Biochemist: The target is a HotDog ACOT-type domain-containing protein, with this sequence: MADVGADLAVRPDSAPRILTVAPQSETTARGPVFGGWILSQLDHGAGLAGRKISGGDVVIAALKEVQFHAPLYGGEEFALHADLSRRGNSSFNLAISAWAEPDGACRRILSADVLLVAIDEAGKPRKLPV

The starting design is a 77-residue minibinder: MKDELVKEFPRTDSAVEAMKALVIIVSDAAGGESPSRAVLKDEEEQIVDVSLKDGTVFRVVLKKEGDKLIARLRRIQ

Backbone model:
Amino acid sequence: MADVGADLAVRPDSAPRILTVAPQSETTARGPVFGGWILSQLDHGAGLAGRKISGGDVVIAALKEVQFHAPLYGGEEFALHADLSRRGNSSFNLAISAWAEPDGACRRILSADVLLVAIDEAGKPRKLPV
Amino acid sequence: MKDELVKEFPRTDSAVEAMKALVIIVSDAAGGESPSRAVLKDEEEQIVDVSLKDGTVFRVVLKKEGDKLIARLRRIQ
């Protein structure tokens, strides 16, 4: 088993929540894809994972330890993973990572610890299902 | 690289949208470099210290004021 505590970049074995081609239309004048587009993918992927885990609506309460490790370029395959890492009563954390695979190489783009809260129709905290 | 910068954004209650604003102001101050690390919540006012790979640290105050989110960046290291 890989030692994830040794700062090695290990892509999760889980299915990605987002798998797409990084859009040329979102590139900056300097070349790489704008970090805002990457964060939009994080937002979408966290929502998908959060609704599946909690069985209903969620909100992102905090973005913790967000790191941009390497640039993403248009045309690269982009994959974002979001997996449960901690579970509380109405809150939970997702371990999020995003990756590029240009021509068979795997490069880490972003990592984050994201805190979500399950919410009810009124926007108040909702207990996670058992 | 700029030592101080102020930018305005549309008001938001989304932590992700606030993080996008943070990325923008840091990139503008740093000549295109993204922050290496940040913590951000959905709050009316927060202070976020952002490190770059070269050891530079910016302090960014994000504050909701009316229909705007105001980012005030200052280099502190």

How does it sit on the target?

Structural biologist: The structures and changes in binding here are all predictions, not measurements. The binder's first helix lays V16, M19 and K20 around target L39, with V23 against target F68. Its second strand pairs with the backbone of the target strand running from L63 to V66.

Biochemist: What happens to affinity when K53->R is introduced into the binder?

Structural biologist: Predicted affinity holds steady. In this loop, lysine and arginine both hydrogen-bond to the backbone of target H69. The parent sequence, meaning the best design so far, changes only when a mutant improves on it, so K53 stays.

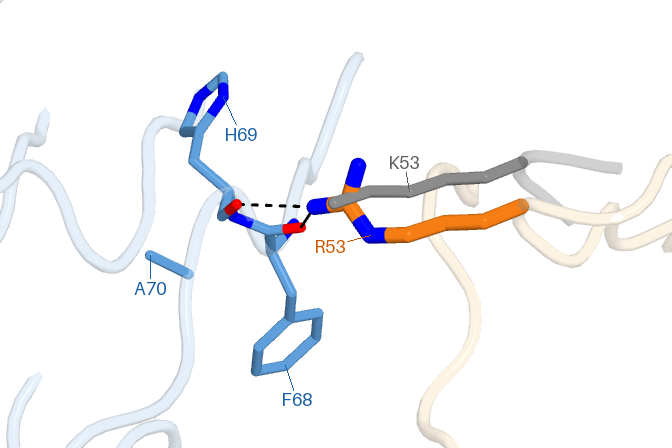
K53->R beside target F68, H69 and A70, with the old side chain gray, the new one orange and target residues blue. Throughout, dashed lines are the polar contacts of just the one model drawn; some don't hold up in repeat predictions, and the text doesn't count them.

Biochemist: Is the V16->N mutant predicted to be the better binder?

Structural biologist: No, predicted worse. V16, on the first helix, rests against target L39, D43 and L63. Asparagine still meets both leucines and hydrogen-bonds to the L39 backbone, but leaves D43, and some contacts elsewhere disappear. A polar amide probably suits this greasy patch poorly.

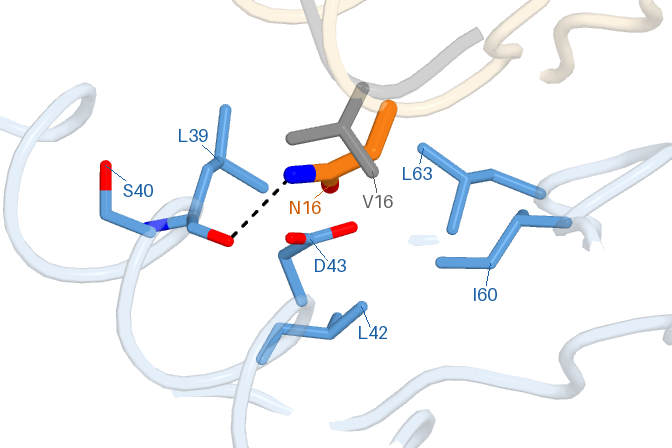
V16->N among target L39, D43, I60 and L63.

Biochemist: What does I24->V do to the strength of the complex?

Structural biologist: Nothing notable is predicted. Either side chain reaches from the first helix to target F34, so isoleucine's extra carbon seems to add little.

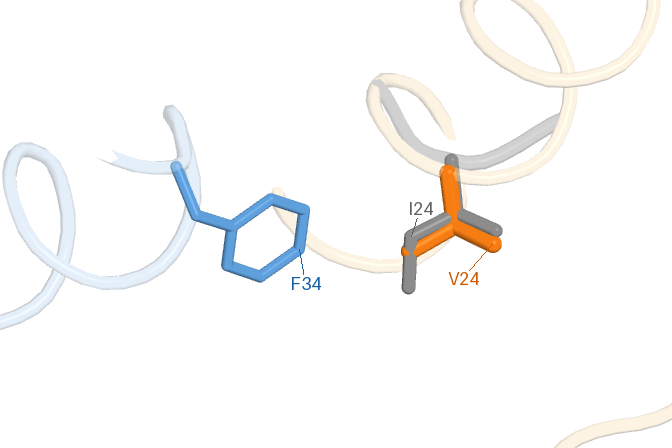
I24->V next to target F34.

Biochemist: How does affinity respond to K20->N + S36->T?

Structural biologist: Predicted affinity falls sharply. Binder K20 lies along target G36, L39 and S40 and hydrogen-bonds to S40, while binder S36, on the second strand, only grazes target V66, Q67 and F68. The mutant cannot be placed reliably on the target, so its contacts cannot tell us which swap is responsible.

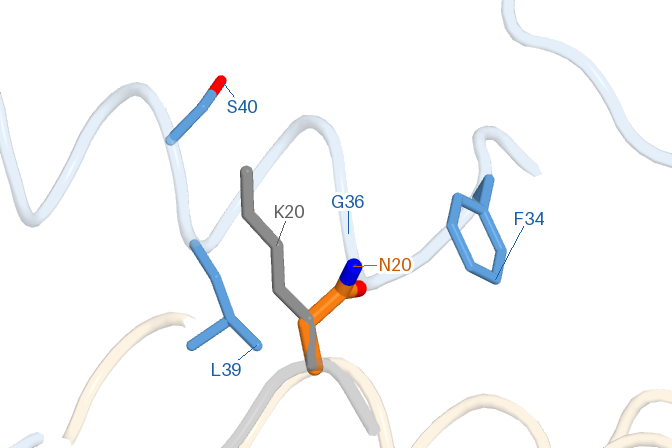
K20->N with target F34, G36, L39 and S40.

Biochemist: Is K20->N alone expected to bind better than the parent sequence?

Structural biologist: No, it is predicted far worse, so this swap could account for the previous result by itself. Asparagine only brushes target G36 and L39, and the hydrogen bond to S40 is gone. It appears too short to replace lysine, whose long carbon chain covers surface while delivering a polar tip.

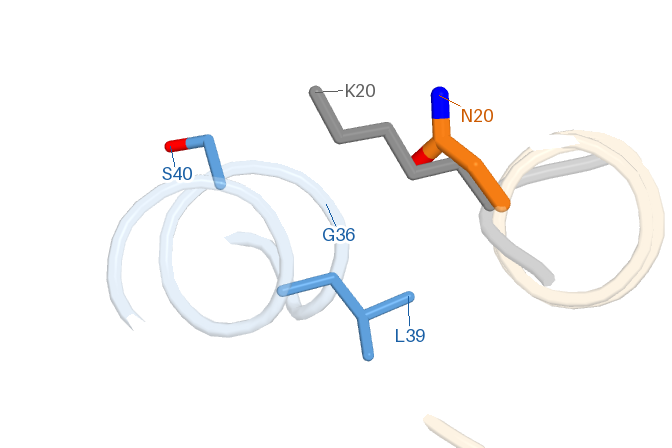
K20->N with target G36, L39 and S40.

Biochemist: What does V16->K do to the complex?

Structural biologist: It greatly weakens predicted binding, and no dependable bound arrangement emerges. My inference is that a long, charged side chain cannot settle where valine sits against target L39 and L63, even with the target's acidic D43 nearby.

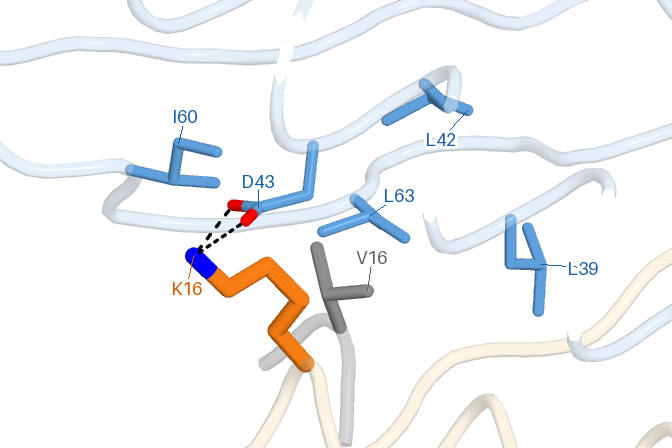
V16->K among target L39, L42, D43, I60 and L63.

Biochemist: What happens to affinity with M19->F?

Structural biologist: Computed affinity falls. Phenylalanine touches the same target residues as methionine, L39, L63 and V66, but one helical turn away, binder V23 loses target F68. The rigid ring may fit less easily than a flexible chain and disturb its neighbour.

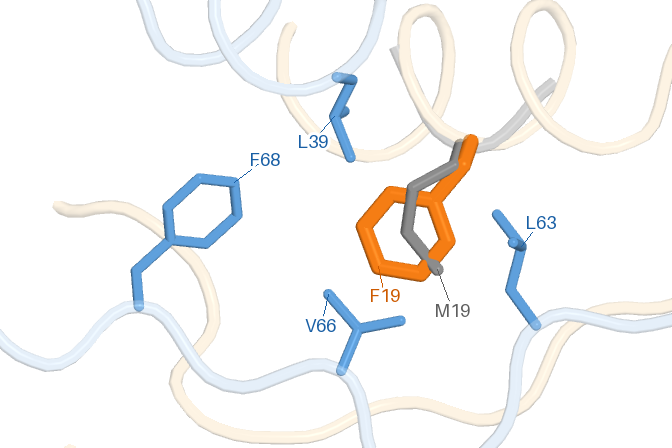
M19->F with target L39, L63, V66 and F68.

Biochemist: Is V16->K + K53->R predicted to be the better binder?

Structural biologist: No, predicted far worse. There is no trustworthy placement to show what becomes of the valine's hydrophobic patch or the loop's bond to target H69. Separately, K53->R is neutral and V16->K very damaging, which points to the lysine at binder position 16.

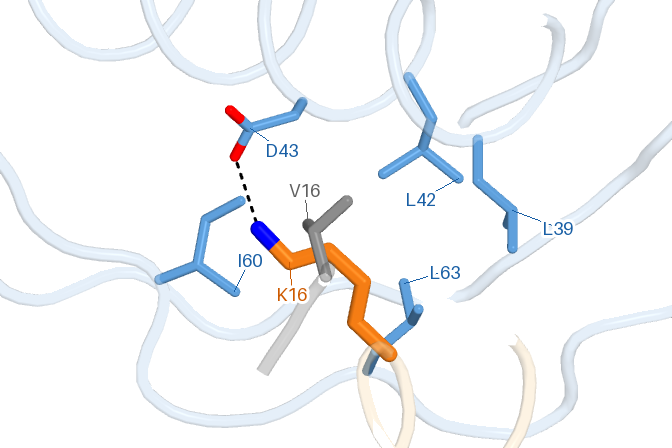
V16->K near target L39, D43 and L63.

Biochemist: What does M19->L + A38->Y do to the strength of the complex?

Structural biologist: Nothing notable, as modelled. Leucine keeps methionine's contacts with target L39, L63 and V66. On the second strand, tyrosine retains alanine's backbone hydrogen bonds to target E65 and V66 and adds side-chain contact with V66 and F68, while binder V39 loses target K64. The swaps may each be neutral or may offset one another, and neither is kept.

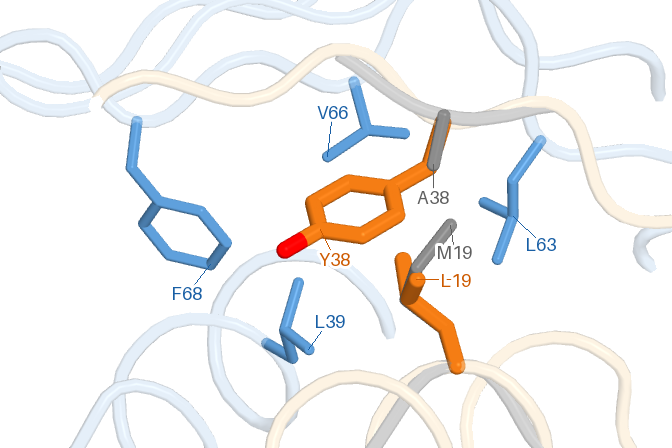
M19->L + A38->Y with target L39, L63, V66 and F68.

Biochemist: Where does affinity go with K41->R?

Structural biologist: It is predicted to stay level. K41, on the second strand, skims target A61 and A62. Arginine comes near target K64, another positive charge, and binder A38 loses its backbone bond to target E65, but neither change carries an evident cost.

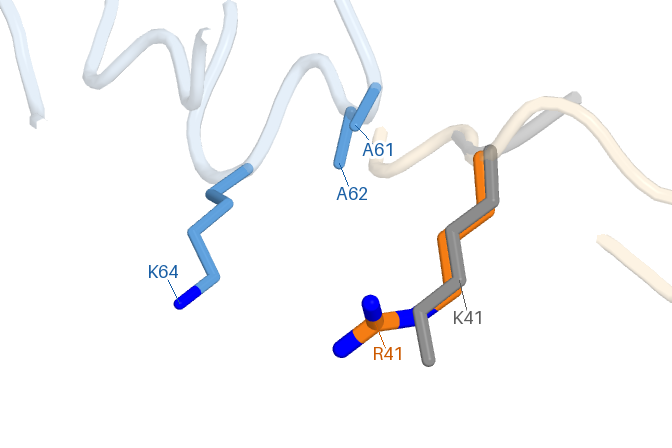
K41->R near target A61, A62 and K64.

Biochemist: Is A15->P predicted to improve on the parent sequence?

Structural biologist: Yes, predicted better. Alanine makes only glancing contact with target I60 and L63, whereas proline nestles against I60 and A62. It sits near the start of the first helix, where proline is usually tolerated, and its ring plausibly adds nonpolar contact while steadying the backbone. The gain comes even though binder E17 approaches the like-charged target D43 and binder A38 loses its bond to target E65. P15 joins the parent sequence.

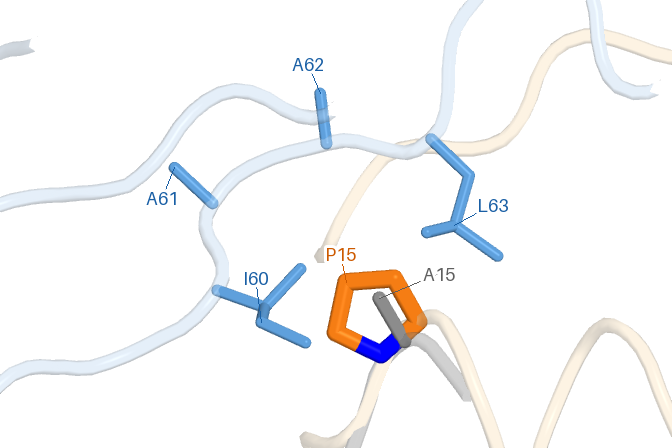
A15->P beside target I60, A61, A62 and L63.

Biochemist: What does E33->W do to the strength of that complex?

Structural biologist: It strengthens it, by prediction. The loop glutamate has no lasting contact with the target, while tryptophan lies against target F68, H69, A70 and P71. Its broad ring probably extends the interface by covering more of this target loop. W33 is carried forward with P15.

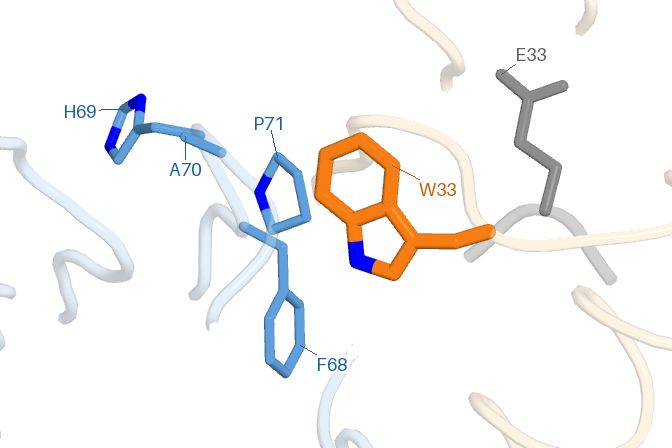
E33->W with target F68, H69, A70 and P71.

Biochemist: What happens to affinity when S36->V + V48->Y is introduced?

Structural biologist: Predicted affinity rises greatly. Valine keeps the backbone hydrogen bond that S36 makes to target F68 in the current parent sequence, and also leans against that residue. On the third strand, V48 has no steady target contact, but tyrosine reaches across to hydrogen-bond with the backbone of target L63.

Nearby, binder L40 gains a backbone bond and close contact with target K64, and binder V39 shifts from target K64 to E65. Binder I24 and W33 lose target F34 and H69, respectively. Valine's preference for strands and tyrosine's reach could both firm up the pairing, but neither swap appears alone, so the credit cannot be divided. Both enter the parent sequence.

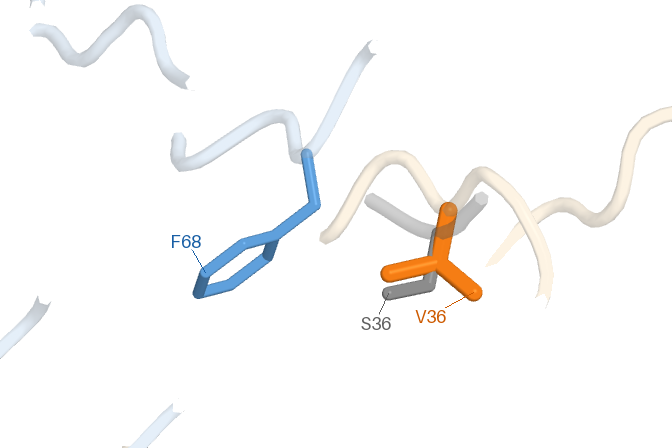
S36->V beside target F68.

Biochemist: Is the E43->H mutant expected to be the better binder?

Structural biologist: No, predicted comparable. The loop glutamate forms a salt bridge with target K64, which histidine trades for faint contact with target A61 and A62. That bridge seems to contribute little, as is common for charges exposed to water. E43 stays.

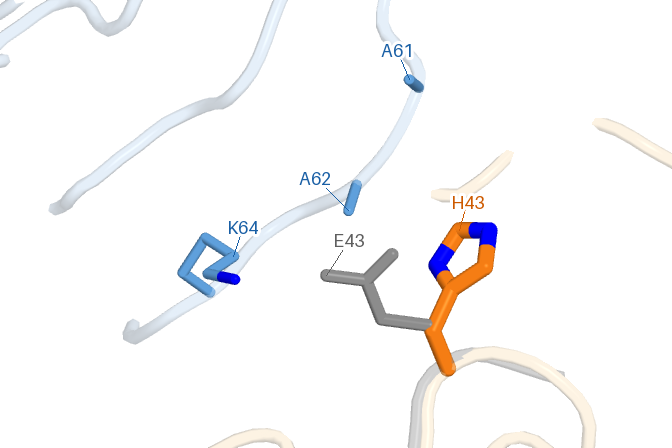
E43->H near target A61, A62 and K64.

Biochemist: What does K20->H + R37->P do to the strength of the complex?

Structural biologist: It is predicted to weaken it severely. In the parent sequence, K20 bonds to target S40, and R37, on the second strand, lies against target E65 and Q67, forming a salt bridge with E65. The mutant's bound position is too uncertain to read. Histidine lacks lysine's reach and proline tends to distort strands, so either could contribute.

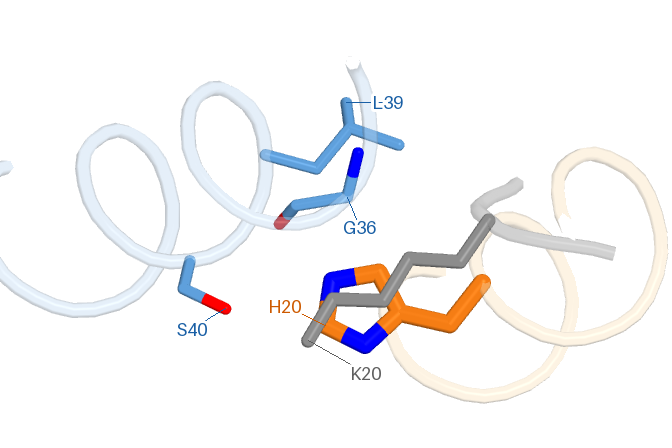
K20->H with target G36, L39 and S40.

Biochemist: How does affinity change with K20->R + R37->Q?

Structural biologist: Computed affinity drops steeply. Arginine touches target G36 and bonds to its backbone, but gives up L39 and S40. Glutamine stays against target E65 and Q67, with a hydrogen bond replacing the salt bridge. Binder W33 also slips from target P32, A70 and P71 onto F68. Positive charge alone may not suffice at binder position 20, though the effects of these swaps cannot be separated.

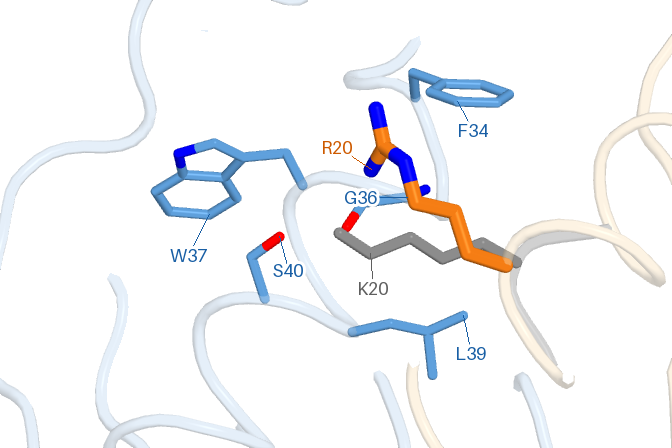
K20->R with target F34, G36, W37, L39 and S40.

Biochemist: Which design comes out best overall?

Structural biologist: The one carrying A15->P + E33->W + S36->V + V48->Y. It is predicted to bind far better than the starting design, and its interface is modelled with confidence.

Its sequence is: MKDELVKEFPRTDSPVEAMKALVIIVSDAAGGWSPVRAVLKDEEEQIYDVSLKDGTVFRVVLKKEGDKLIARLRRIQ

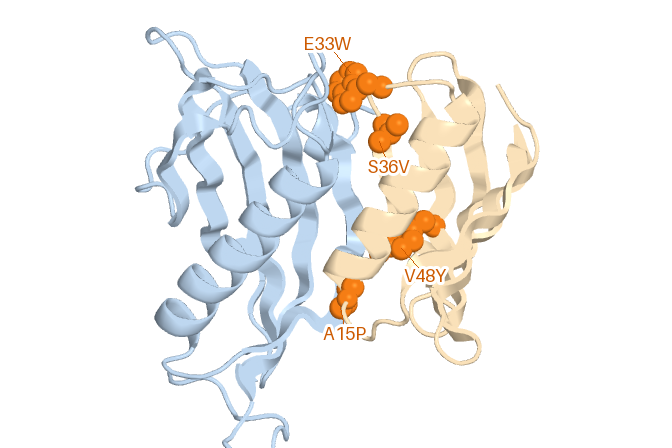
The whole final complex, with the target pale blue, the binder pale orange and side chains that differ from the start as orange spheres.

Biochemist: So what does this target want from a binder?

Structural biologist: The predictions favor a helix presenting nonpolar side chains to the patch around target L39, I60 and L63. On the binder, that means proline at 15, a compact valine at 16 and methionine at 19, where leucine may also serve. Beside them, they favor lysine at 20 reaching target S40, since every mutant that replaces it fares far worse.

They also favor backbone pairing between binder residues 36 to 40 and target K64 to F68, supported by binder V36 and Y48 taken together, and a tryptophan at binder position 33 covering target A70 and P71. Binder R37, opposite target E65, is prudent to keep, although its own contribution is never isolated.

The swaps at binder positions 24, 41, 43 and 53 make little predicted difference. What the predictions warn against is a polar or charged residue at 16, a phenylalanine ring at 19, and giving up the lysine at 20.